Reshaping a nanobody against an integron gene cassette protein

The surface this nanobody covers is a patch of helices and neighbouring loops on an integron gene cassette protein from Gammaproteobacteria. It mixes acidic side chains, arginines and exposed hydrophobic residues.

Target sequence: MTPLEKVEALYEELVVSYGDGRQREIRAASKLLLIALFELKEHDNRGWQDLVEDHVRMLRDEPERYRRLIDANRGRTKGLGLEDADLQDFVA

Starting nanobody: QVQLQESGGGLVQAGESLRLSCAASGGTDVIVTMGWFRQAPGKEREFVASISTVSGKTYAMDFVKGRFTISRDNSKNTLYLQMNSLKPEDTAVYYCAANLRFGFYPKESFYDYWGQGTQVTVSS

Predicted structure:
């Protein structure tokens, strides 16, 4: 399971944990965002704001490009890879 | 798949200028960050500058500020490095790099795609 697929699975698990409640998807996403923002600030203190701003900017202005970026990342198994063994991960 | 090809390297005299180009192709819509690295003989590959394809913000190492300018032509998917006031210590193979992840890290492990490199040689 790729890193993004693990995150997607956790998101679905969180959605399920809220039962049949309204806006459960928003609540699950909000929990993930809370942790993600905190960890980004803790580990990339000088650049985390520019990173977050670029996410928002692309999603706001080019939502289909953002969707394609998600798709491109879903199949990637490469973490800090120095090898090209993952050439099958990137599909259009 | 994303492919990067550098050009514009060569032999120049100290004090002269060069403009490097990097043409990106194959899935370029998902490129978020582009940058330049260089590797001098016997040294590790080092970060030079990067640019966000989203905001256009740039980041550059102190050793090249005022002399090198990174830029990108969105319509042509081409990254540039304008190198002015070249010094012999700028002699290196220059690499274009790209990433599908947001953020700024001046480390080669942050970048997923690499060109083959272009040689820049600055004689005294």
């Amino acid at each position: 399971m790729t890193p993004l697929e693990k995150v997607e699975a956790l998101y679905e698990e969180l959605v399920v944990s809220y039962g049949d409640g309204r806006q459960r998807e928003i609540r699950a996403a909000s929990k993930l965002l809370l942790i993600a923002l905190f960890e980004l600030k803790e580990h990339d203190n000088r650049g985390w704001q520019d990173l977050v701003e670029d996410h928002v900017r692309m999603l706001r202005d080019e939502p289909e490009r953002y969707r394609r970026l998600i798709d491109a990342n879903r199949g990637r198994t490469k973490g800090l890879g120095l090898e090209d063994a993952d050439l099958q991960d990137f599909v259009a | 798949q994303v492919q990067l090809q550098e050009s514009g390297g060569g032999l120049v005299q100290a004090g002269e200028s060069l403009r490097l180009s990097c043409a990106a192709s194959g899935g370029t819509d998902v490129i978020v960050t582009m940058g330049w690295f260089r590797q001098a003989p016997g040294k590790e590959r080092e970060f030079v500058a990067s640019i966000s394809t989203v905001s256009g913000k740039t980041y550059a190492m102190d050793f090249v500020k005022g002399r090198f300018t990174i830029s990108r032509d969105n319509s042509k998917n081409t990254l540039y490095l304008q190198m002015n006031s070249l010094k012999p210590e700028d002699t290196a193979v220059y690499y274009c790099a790209a990433n599908l992840r947001f953020g700024f890290y001046p480390k080669e492990s942050f970048y997923d795609y690499w060109g083959q490199g272009t040689q820049v040689t600055v004689s005294s």

All structures here are computed, as is every judgment of whether a swap strengthens, weakens or preserves binding. Numbering runs sequentially along each chain, without an antibody scheme. The binder's positions 29 to 32 lie in CDR1, 52 to 59 in CDR2, and 99 to 113 in CDR3. Swaps are always in the binder, and the partners they touch belong to the target. Each design is compared with the parent sequence, the best so far.

Design 1 swaps lysine 57 to arginine and asparagine 99 to serine. The lysine forms salt bridges with Asp50 and Glu53, while the asparagine has no steady partner. Is this at least as good as the parent?

Prediction: Yes, it about matches it. Arginine keeps the positive charge and both bridges, though the pose shifts and the binder's Tyr59 loses its hydrogen bond to Asp50. The parent stays.

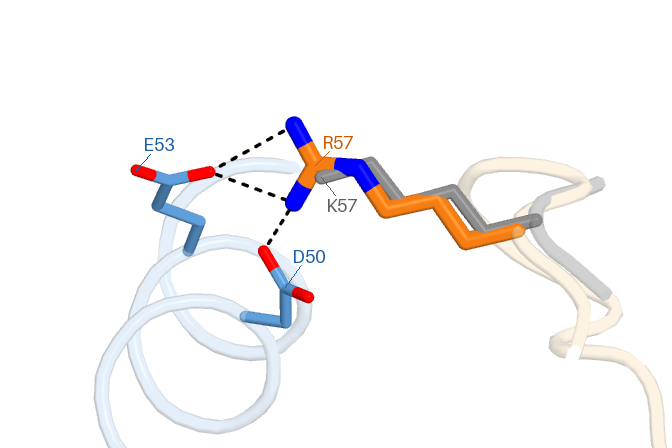
Lysine 57 to arginine beside Asp50 and Glu53, with the old side chain gray, the new one orange and target residues blue. Each close-up shows one of several predicted models, with close polar atoms joined by dashes; the description keeps to bonds found in a majority of the models.

Design 2 swaps threonine 53 to isoleucine, serine 55 to arginine and phenylalanine 102 to methionine. The first two hydrogen-bond to Arg65 and Asp54 respectively, and the ring lies against Leu51, Asp54, His55, Met58, Tyr66 and Leu69. Would dropping this design mean missing a better binder?

Prediction: No, binding declines sharply. No reliable pose emerges, perhaps because two hydroxyls and a broad aromatic contact vanish together.

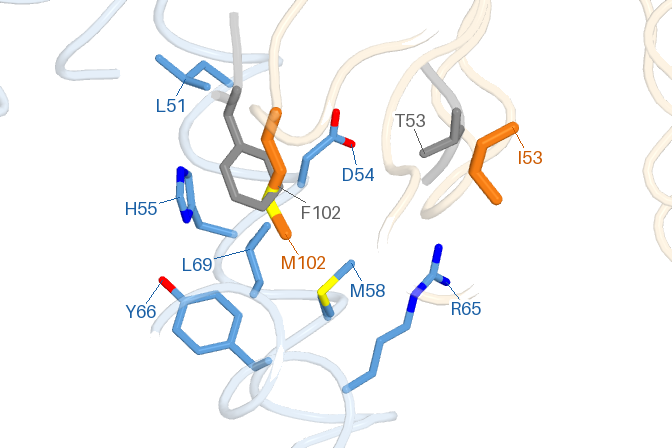
Phenylalanine 102 to methionine and threonine 53 to isoleucine, with Leu51, His55, Met58 and Arg65.

Design 3 swaps valine 32 to leucine, leucine 100 to proline and glycine 103 to isoleucine. The first two rest on Leu69, and the glycine grazes Leu51. Upgrade or downgrade?

Prediction: A large downgrade. The binder cannot be placed with confidence. Adding proline and removing glycine may both distort CDR3.

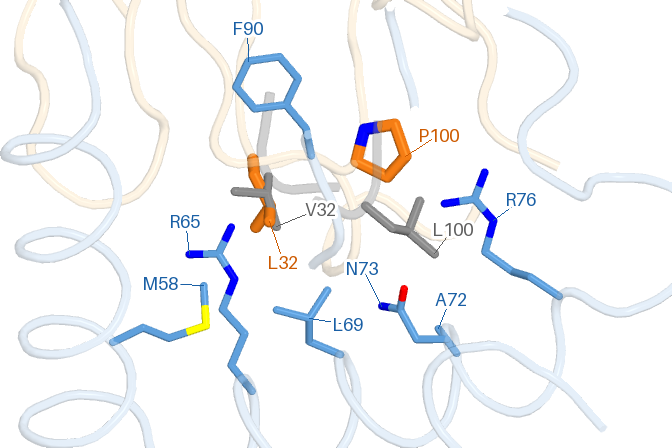
Leucine 100 to proline and valine 32 to leucine, near Met58, Leu69 and Ala72.

Design 4 swaps serine 52 to phenylalanine and lysine 57 to histidine. The serine hydrogen-bonds to Asp54, and the lysine pairs with Asp50 and Glu53. Tighter, looser or the same?

Prediction: Much looser. The model finds no convincing pose. A bulky ring and a mostly neutral histidine probably suit this acidic stretch poorly.

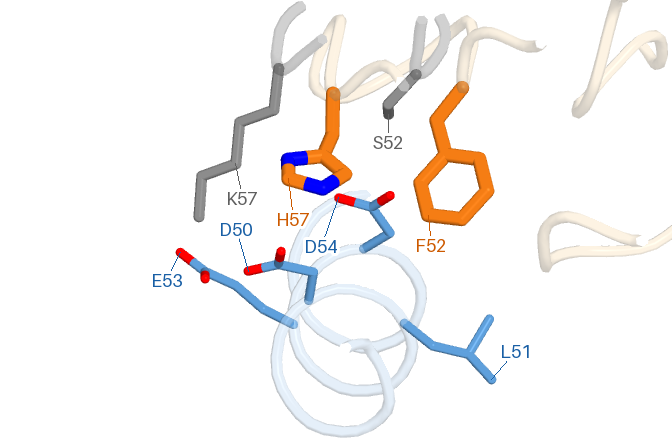
Lysine 57 to histidine and serine 52 to phenylalanine, beside Asp50, Glu53 and Asp54.

Design 5 swaps isoleucine 31 to tyrosine, valine 54 to asparagine and serine 55 to tyrosine. The isoleucine's backbone bonds to Arg65, the valine sits against Asp54, Arg57 and Met58, and the serine bonds to Asp54. Does it measure up to the parent?

Prediction: No, it falls far short. Its placement is uncertain, but crowding by the tyrosines and loss of the valine's hydrophobic contact are plausible causes.

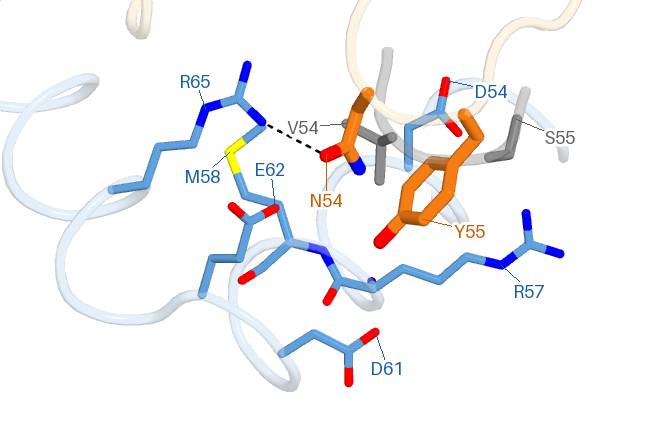
Valine 54 to asparagine and serine 55 to tyrosine, near Asp54, Arg57 and Met58.

Design 6 swaps serine 52 to lysine and phenylalanine 104 to tryptophan. The serine bonds to Asp54, and the phenylalanine has no lasting contact. Would skipping it cost us a better binder?

Prediction: No, it binds far worse. Lysine forms a salt bridge with Asp54, and tryptophan reaches Phe90, Val91 and Ala92. But the binder's Val54 and Ser55 lose Asp54, and its Phe102 loses Leu51, suggesting that the larger residues disturb a close fit.

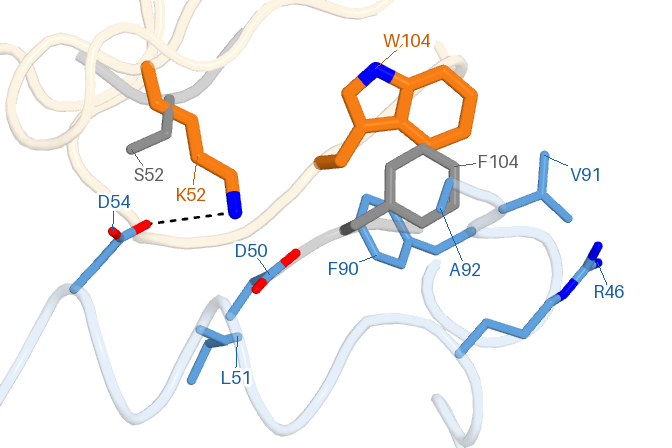
Serine 52 to lysine and phenylalanine 104 to tryptophan, with Asp54, Phe90, Val91 and Ala92.

Design 7 swaps phenylalanine 104 to arginine and serine 109 to alanine. The former has no steady partner, and the latter brushes Leu80. Is this a step up or down?

Prediction: Neither, a sideways move. Arginine pairs with Asp50 and alanine meets Leu82, yet these contacts bring no clear gain. The parent stays.

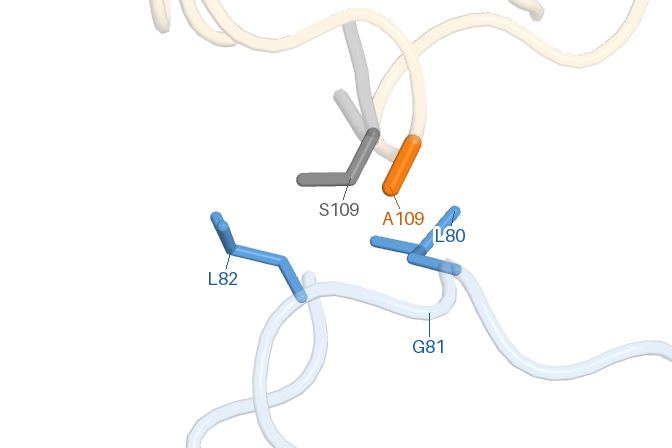
Serine 109 to alanine beside Leu80, Gly81 and Leu82.

Design 8 swaps threonine 53 to serine, tyrosine 105 to aspartate and aspartate 112 to asparagine. The old residues bond to Arg65, lean on Asp44 and pair with Arg76, respectively. What is the verdict on binding?

Prediction: Looser. Serine keeps its bond, but the pose shifts, position 105 loses contact, and asparagine lies against Phe90 instead of Arg76. Losing that salt bridge and putting an acid near Asp44 may both hurt.

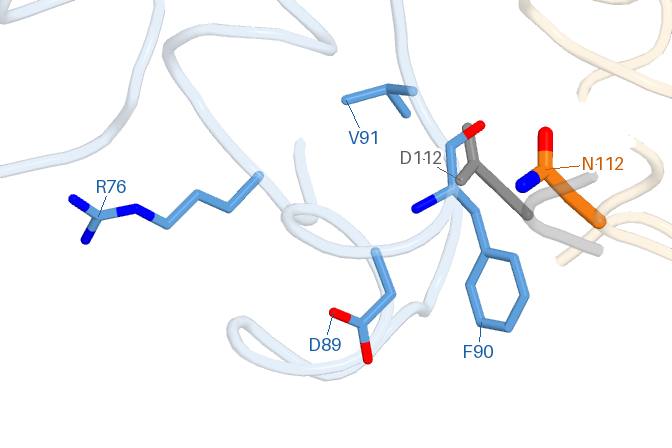
Aspartate 112 to asparagine, with Arg76 and Phe90.

Design 9 swaps proline 106 to leucine and tyrosine 113 to threonine. The proline has no regular contact, and the tyrosine just reaches Arg76. Does it clear the parent's bar?

Prediction: No, it falls short. Neither new residue holds the target, and the shifted pose gains contacts elsewhere, so contacts do not explain the decline.

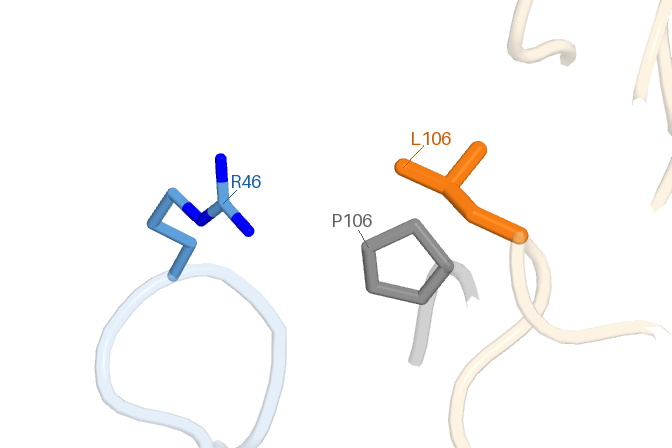
Proline 106 to leucine near Arg46.

Design 10 swaps serine 55 to aspartate, leucine 100 to tryptophan and phenylalanine 104 to tyrosine. The serine bonds to Asp54, the leucine rests on Leu69, and the phenylalanine lacks a steady partner. Would leaving it out lose a better binder?

Prediction: No, binding drops steeply. With no dependable pose, repulsion from Asp54 and crowding by tryptophan remain guesses.

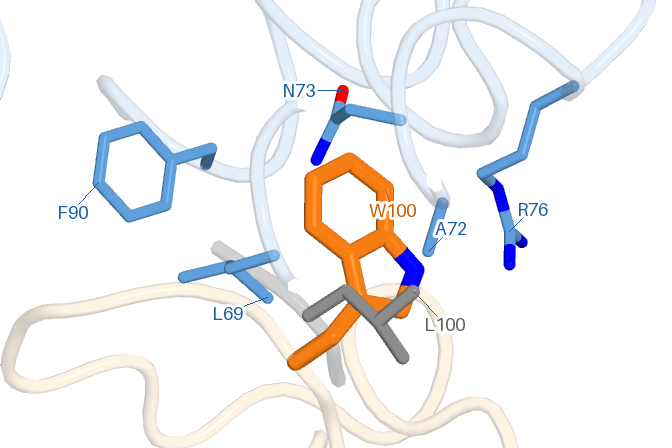
Leucine 100 to tryptophan near Leu69, Ala72 and Asn73.

Design 11 swaps isoleucine 31 to valine, phenylalanine 102 to arginine and tyrosine 113 to arginine. These residues supply a backbone bond to Arg65, the broad contact around His55 and Met58, and a light touch on Arg76. Upgrade or downgrade?

Prediction: A severe downgrade. The complex has no trustworthy arrangement. Placing a charge on the ring's largely hydrophobic seat is one likely cause.

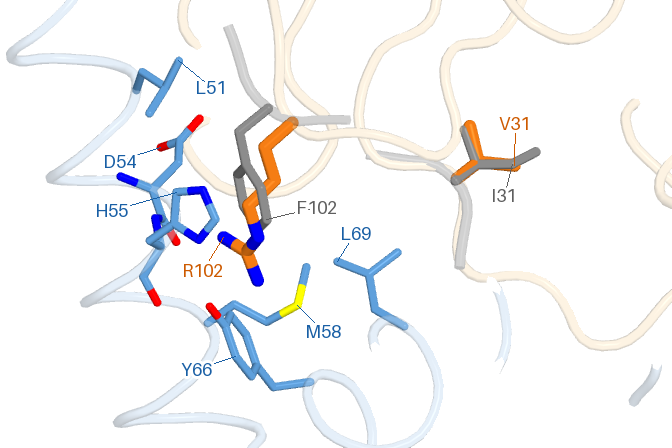
Phenylalanine 102 to arginine and isoleucine 31 to valine, laid onto the parent's pose near His55, Met58 and Leu69.

Design 12 swaps lysine 57 to arginine, arginine 101 to methionine, phenylalanine 104 to arginine and tyrosine 111 to leucine. The lysine pairs with Asp50 and Glu53, the arginine skims Asn73 and Gly79, and neither ring has a steady partner. Tighter, looser or the same?

Prediction: Tighter, and this becomes the parent sequence. In a shifted pose, the binder's Arg57 adds a bridge to Asp54, despite lying near the target's own Arg57. The new Arg104 pairs with Asp44, methionine lies along Arg76, and leucine grazes Lys78, while the binder's Phe102 leaves Leu51 and Leu69. Better charge matching may contribute, but both new arginines appeared in earlier ties, so no swap earns the credit alone.

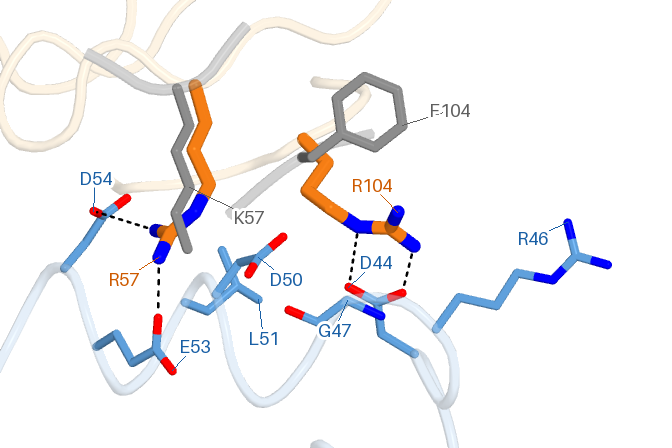
Lysine 57 to arginine and phenylalanine 104 to arginine, with Asp44, Asp50, Glu53 and Asp54.

Design 13 swaps serine 52 to threonine, serine 55 to aspartate and leucine 111 to tyrosine. Both serines bond to Asp54, and the leucine brushes Lys78. Does it hold its own against the new parent?

Prediction: No, it falls short. Both bonds disappear, and tyrosine finds no steady partner. The aspartate pairs with the target's Arg57 but sits close to Asp54, where like charges probably repel.

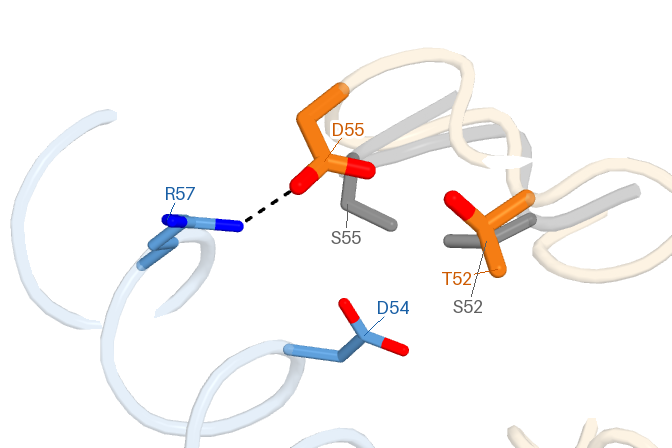
Serine 55 to aspartate and serine 52 to threonine, beside the target's Asp54 and Arg57.

Design 14 swaps tyrosine 59 to leucine and phenylalanine 102 to tryptophan. The tyrosine bonds to Asp50, and the phenylalanine now rests on Asp54 and His55. Would discarding it mean missing a better binder?

Prediction: No, binding declines greatly. Tryptophan touches more of the target and bonds to Asp54, but leucine loses Asp50, the binder's Val32 and Val54 leave Met58, and its Ser55 loses Asp54. The larger ring may displace its neighbours.

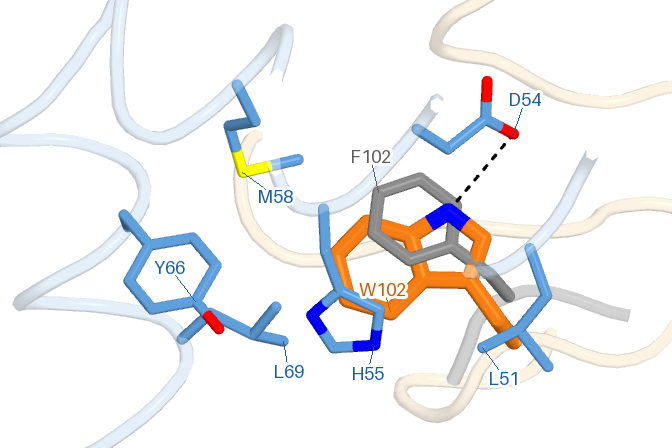
Phenylalanine 102 to tryptophan among Leu51, Asp54, His55, Met58 and Leu69.

Design 15 swaps glycine 103 to alanine and serine 109 to alanine. The glycine grazes Leu51, and the serine skims Lys78, Gly79 and Glu83. A step up or down?

Prediction: A step up, and both swaps carry forward. Contacts hardly change and do not explain it. Alanine may steady the loop where glycine left it flexible.

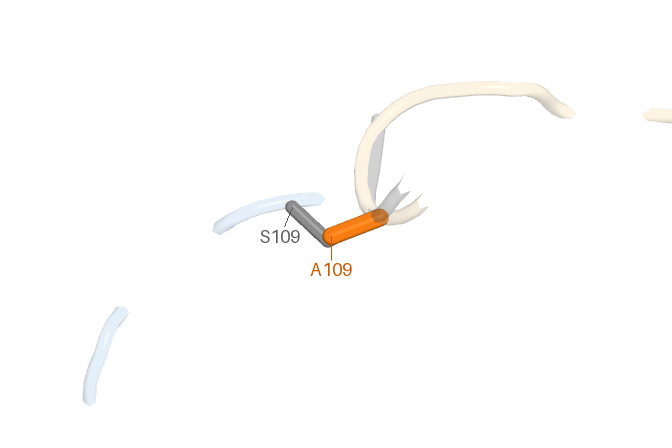
Serine 109 to alanine, with no target residue close enough to draw.

Design 16 swaps valine 30 to isoleucine, asparagine 99 to serine and lysine 107 to proline. The valine covers Arg68, Leu69 and Ala72, the asparagine now bonds to Arg76, and the lysine has no steady partner. What is the verdict?

Prediction: Tighter, making this the parent sequence. Isoleucine keeps Arg68 and Ala72, serine only brushes Arg76, and the binder's Arg104 gains Leu51. Proline has no steady contact but might stiffen CDR3; the contacts give no clear explanation.

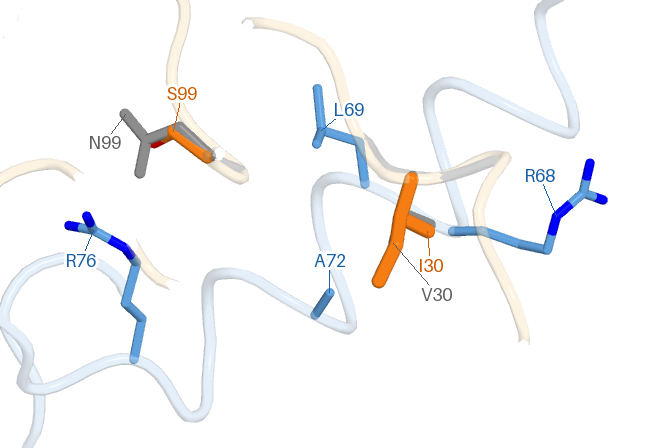
Valine 30 to isoleucine and asparagine 99 to serine, with Arg68, Ala72 and Arg76.

Design 17 swaps isoleucine 30 to valine, valine 54 to aspartate and methionine 101 to glutamine. The old residues sit on Arg68 and Ala72, on Arg57 and Met58, and on Arg76, respectively. Does it reach the parent's level?

Prediction: No, it falls far below. Valine keeps the isoleucine's partners, but glutamine leaves Arg76. The aspartate pairs with Arg57 and Arg65 while approaching the target's Asp54 and Glu62, and the binder's Ser52 and Thr53 lose their hydrogen bonds. A charge here probably disrupts more than it adds.

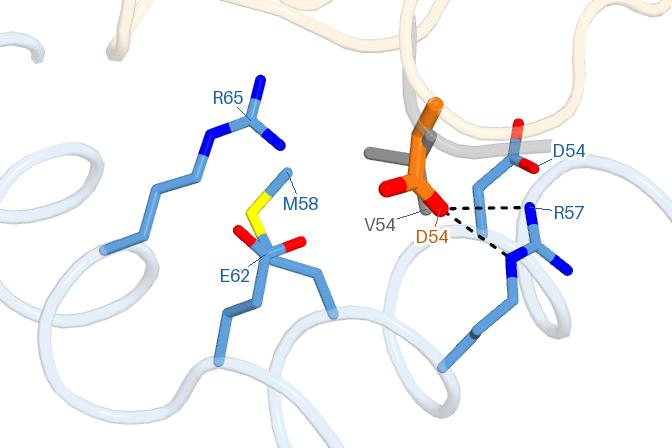
Valine 54 to aspartate among the target's Asp54, Arg57, Met58, Glu62 and Arg65.

Design 18 swaps threonine 53 to tyrosine and leucine 111 to alanine. The threonine bonds to Arg65, and the leucine now bonds through its backbone to Lys78. Would passing it over lose a better binder?

Prediction: No, binding weakens. Alanine keeps the backbone bond, but tyrosine scarcely reaches Arg65, suggesting that a short hydroxyl side chain fits better.

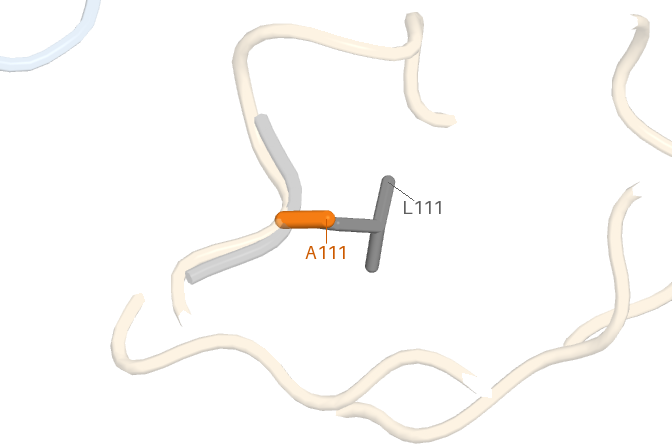
Leucine 111 to alanine, with no target residue near enough to show.

Design 19 swaps isoleucine 30 to valine and leucine 111 to valine. The isoleucine rests on Arg68 and Ala72, and the leucine's backbone bonds to Lys78. Upgrade or downgrade?

Prediction: Neither, and the parent stays. These contacts survive and position 30 regains Leu69, so both sites appear to tolerate a smaller branched side chain.

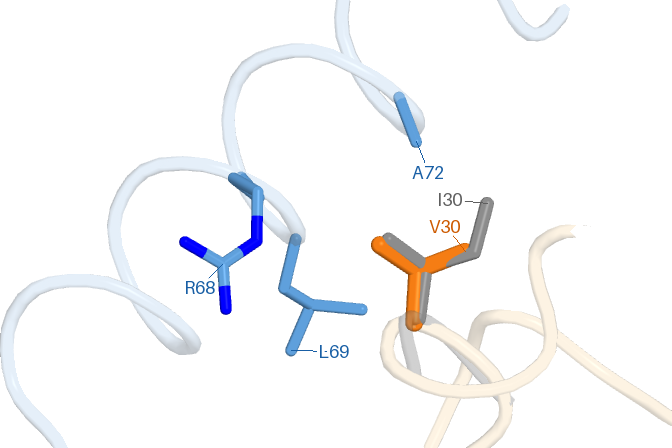
Isoleucine 30 to valine beside Arg68, Leu69 and Ala72.

The overall best is design 16, which also carries the swaps from designs 12 and 15. It is predicted to bind far better than the starting nanobody, with a confidently modelled interface.

Final sequence: QVQLQESGGGLVQAGESLRLSCAASGGTDIIVTMGWFRQAPGKEREFVASISTVSGRTYAMDFVKGRFTISRDNSKNTLYLQMNSLKPEDTAVYYCAASLMFARYPPEAFLDYWGQGTQVTVSS

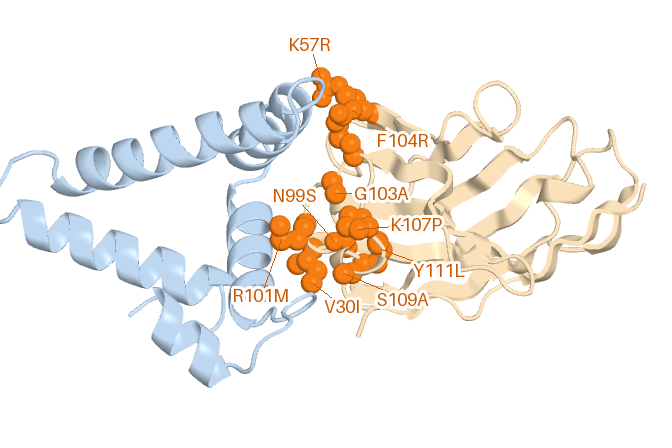
The final complex, with the target pale blue, the binder pale orange and side chains that differ from the start as orange spheres.

What does this target want? Because swaps came in groups, the lessons are inferences. In CDR2, the predictions favor small hydroxyl residues: serines at 52 and 55 for the target's Asp54, and threonine at 53 for Arg65. They favor valine at 54 against Met58, a positive side chain at 57 for Asp50 and Glu53, and tyrosine at 59 for Asp50. In CDR1, they favor aspartate at 29 for Arg68, branched hydrophobic residues at 30 and 32, and preserved backbone bonds to Arg65.

In CDR3, the favored arrangement puts phenylalanine at 102 against His55 and Met58, arginine at 104 beside Asp44, and leucine at 100, methionine at 101 and aspartate at 112 around Arg76. Positions 110 and 111 add backbone bonds to Arg76 and Lys78. The predictions argue against bulky replacements for CDR2's small residues, acids at binder positions 54 or 55, and replacing the binder's Phe102, even when the change offers a new contact.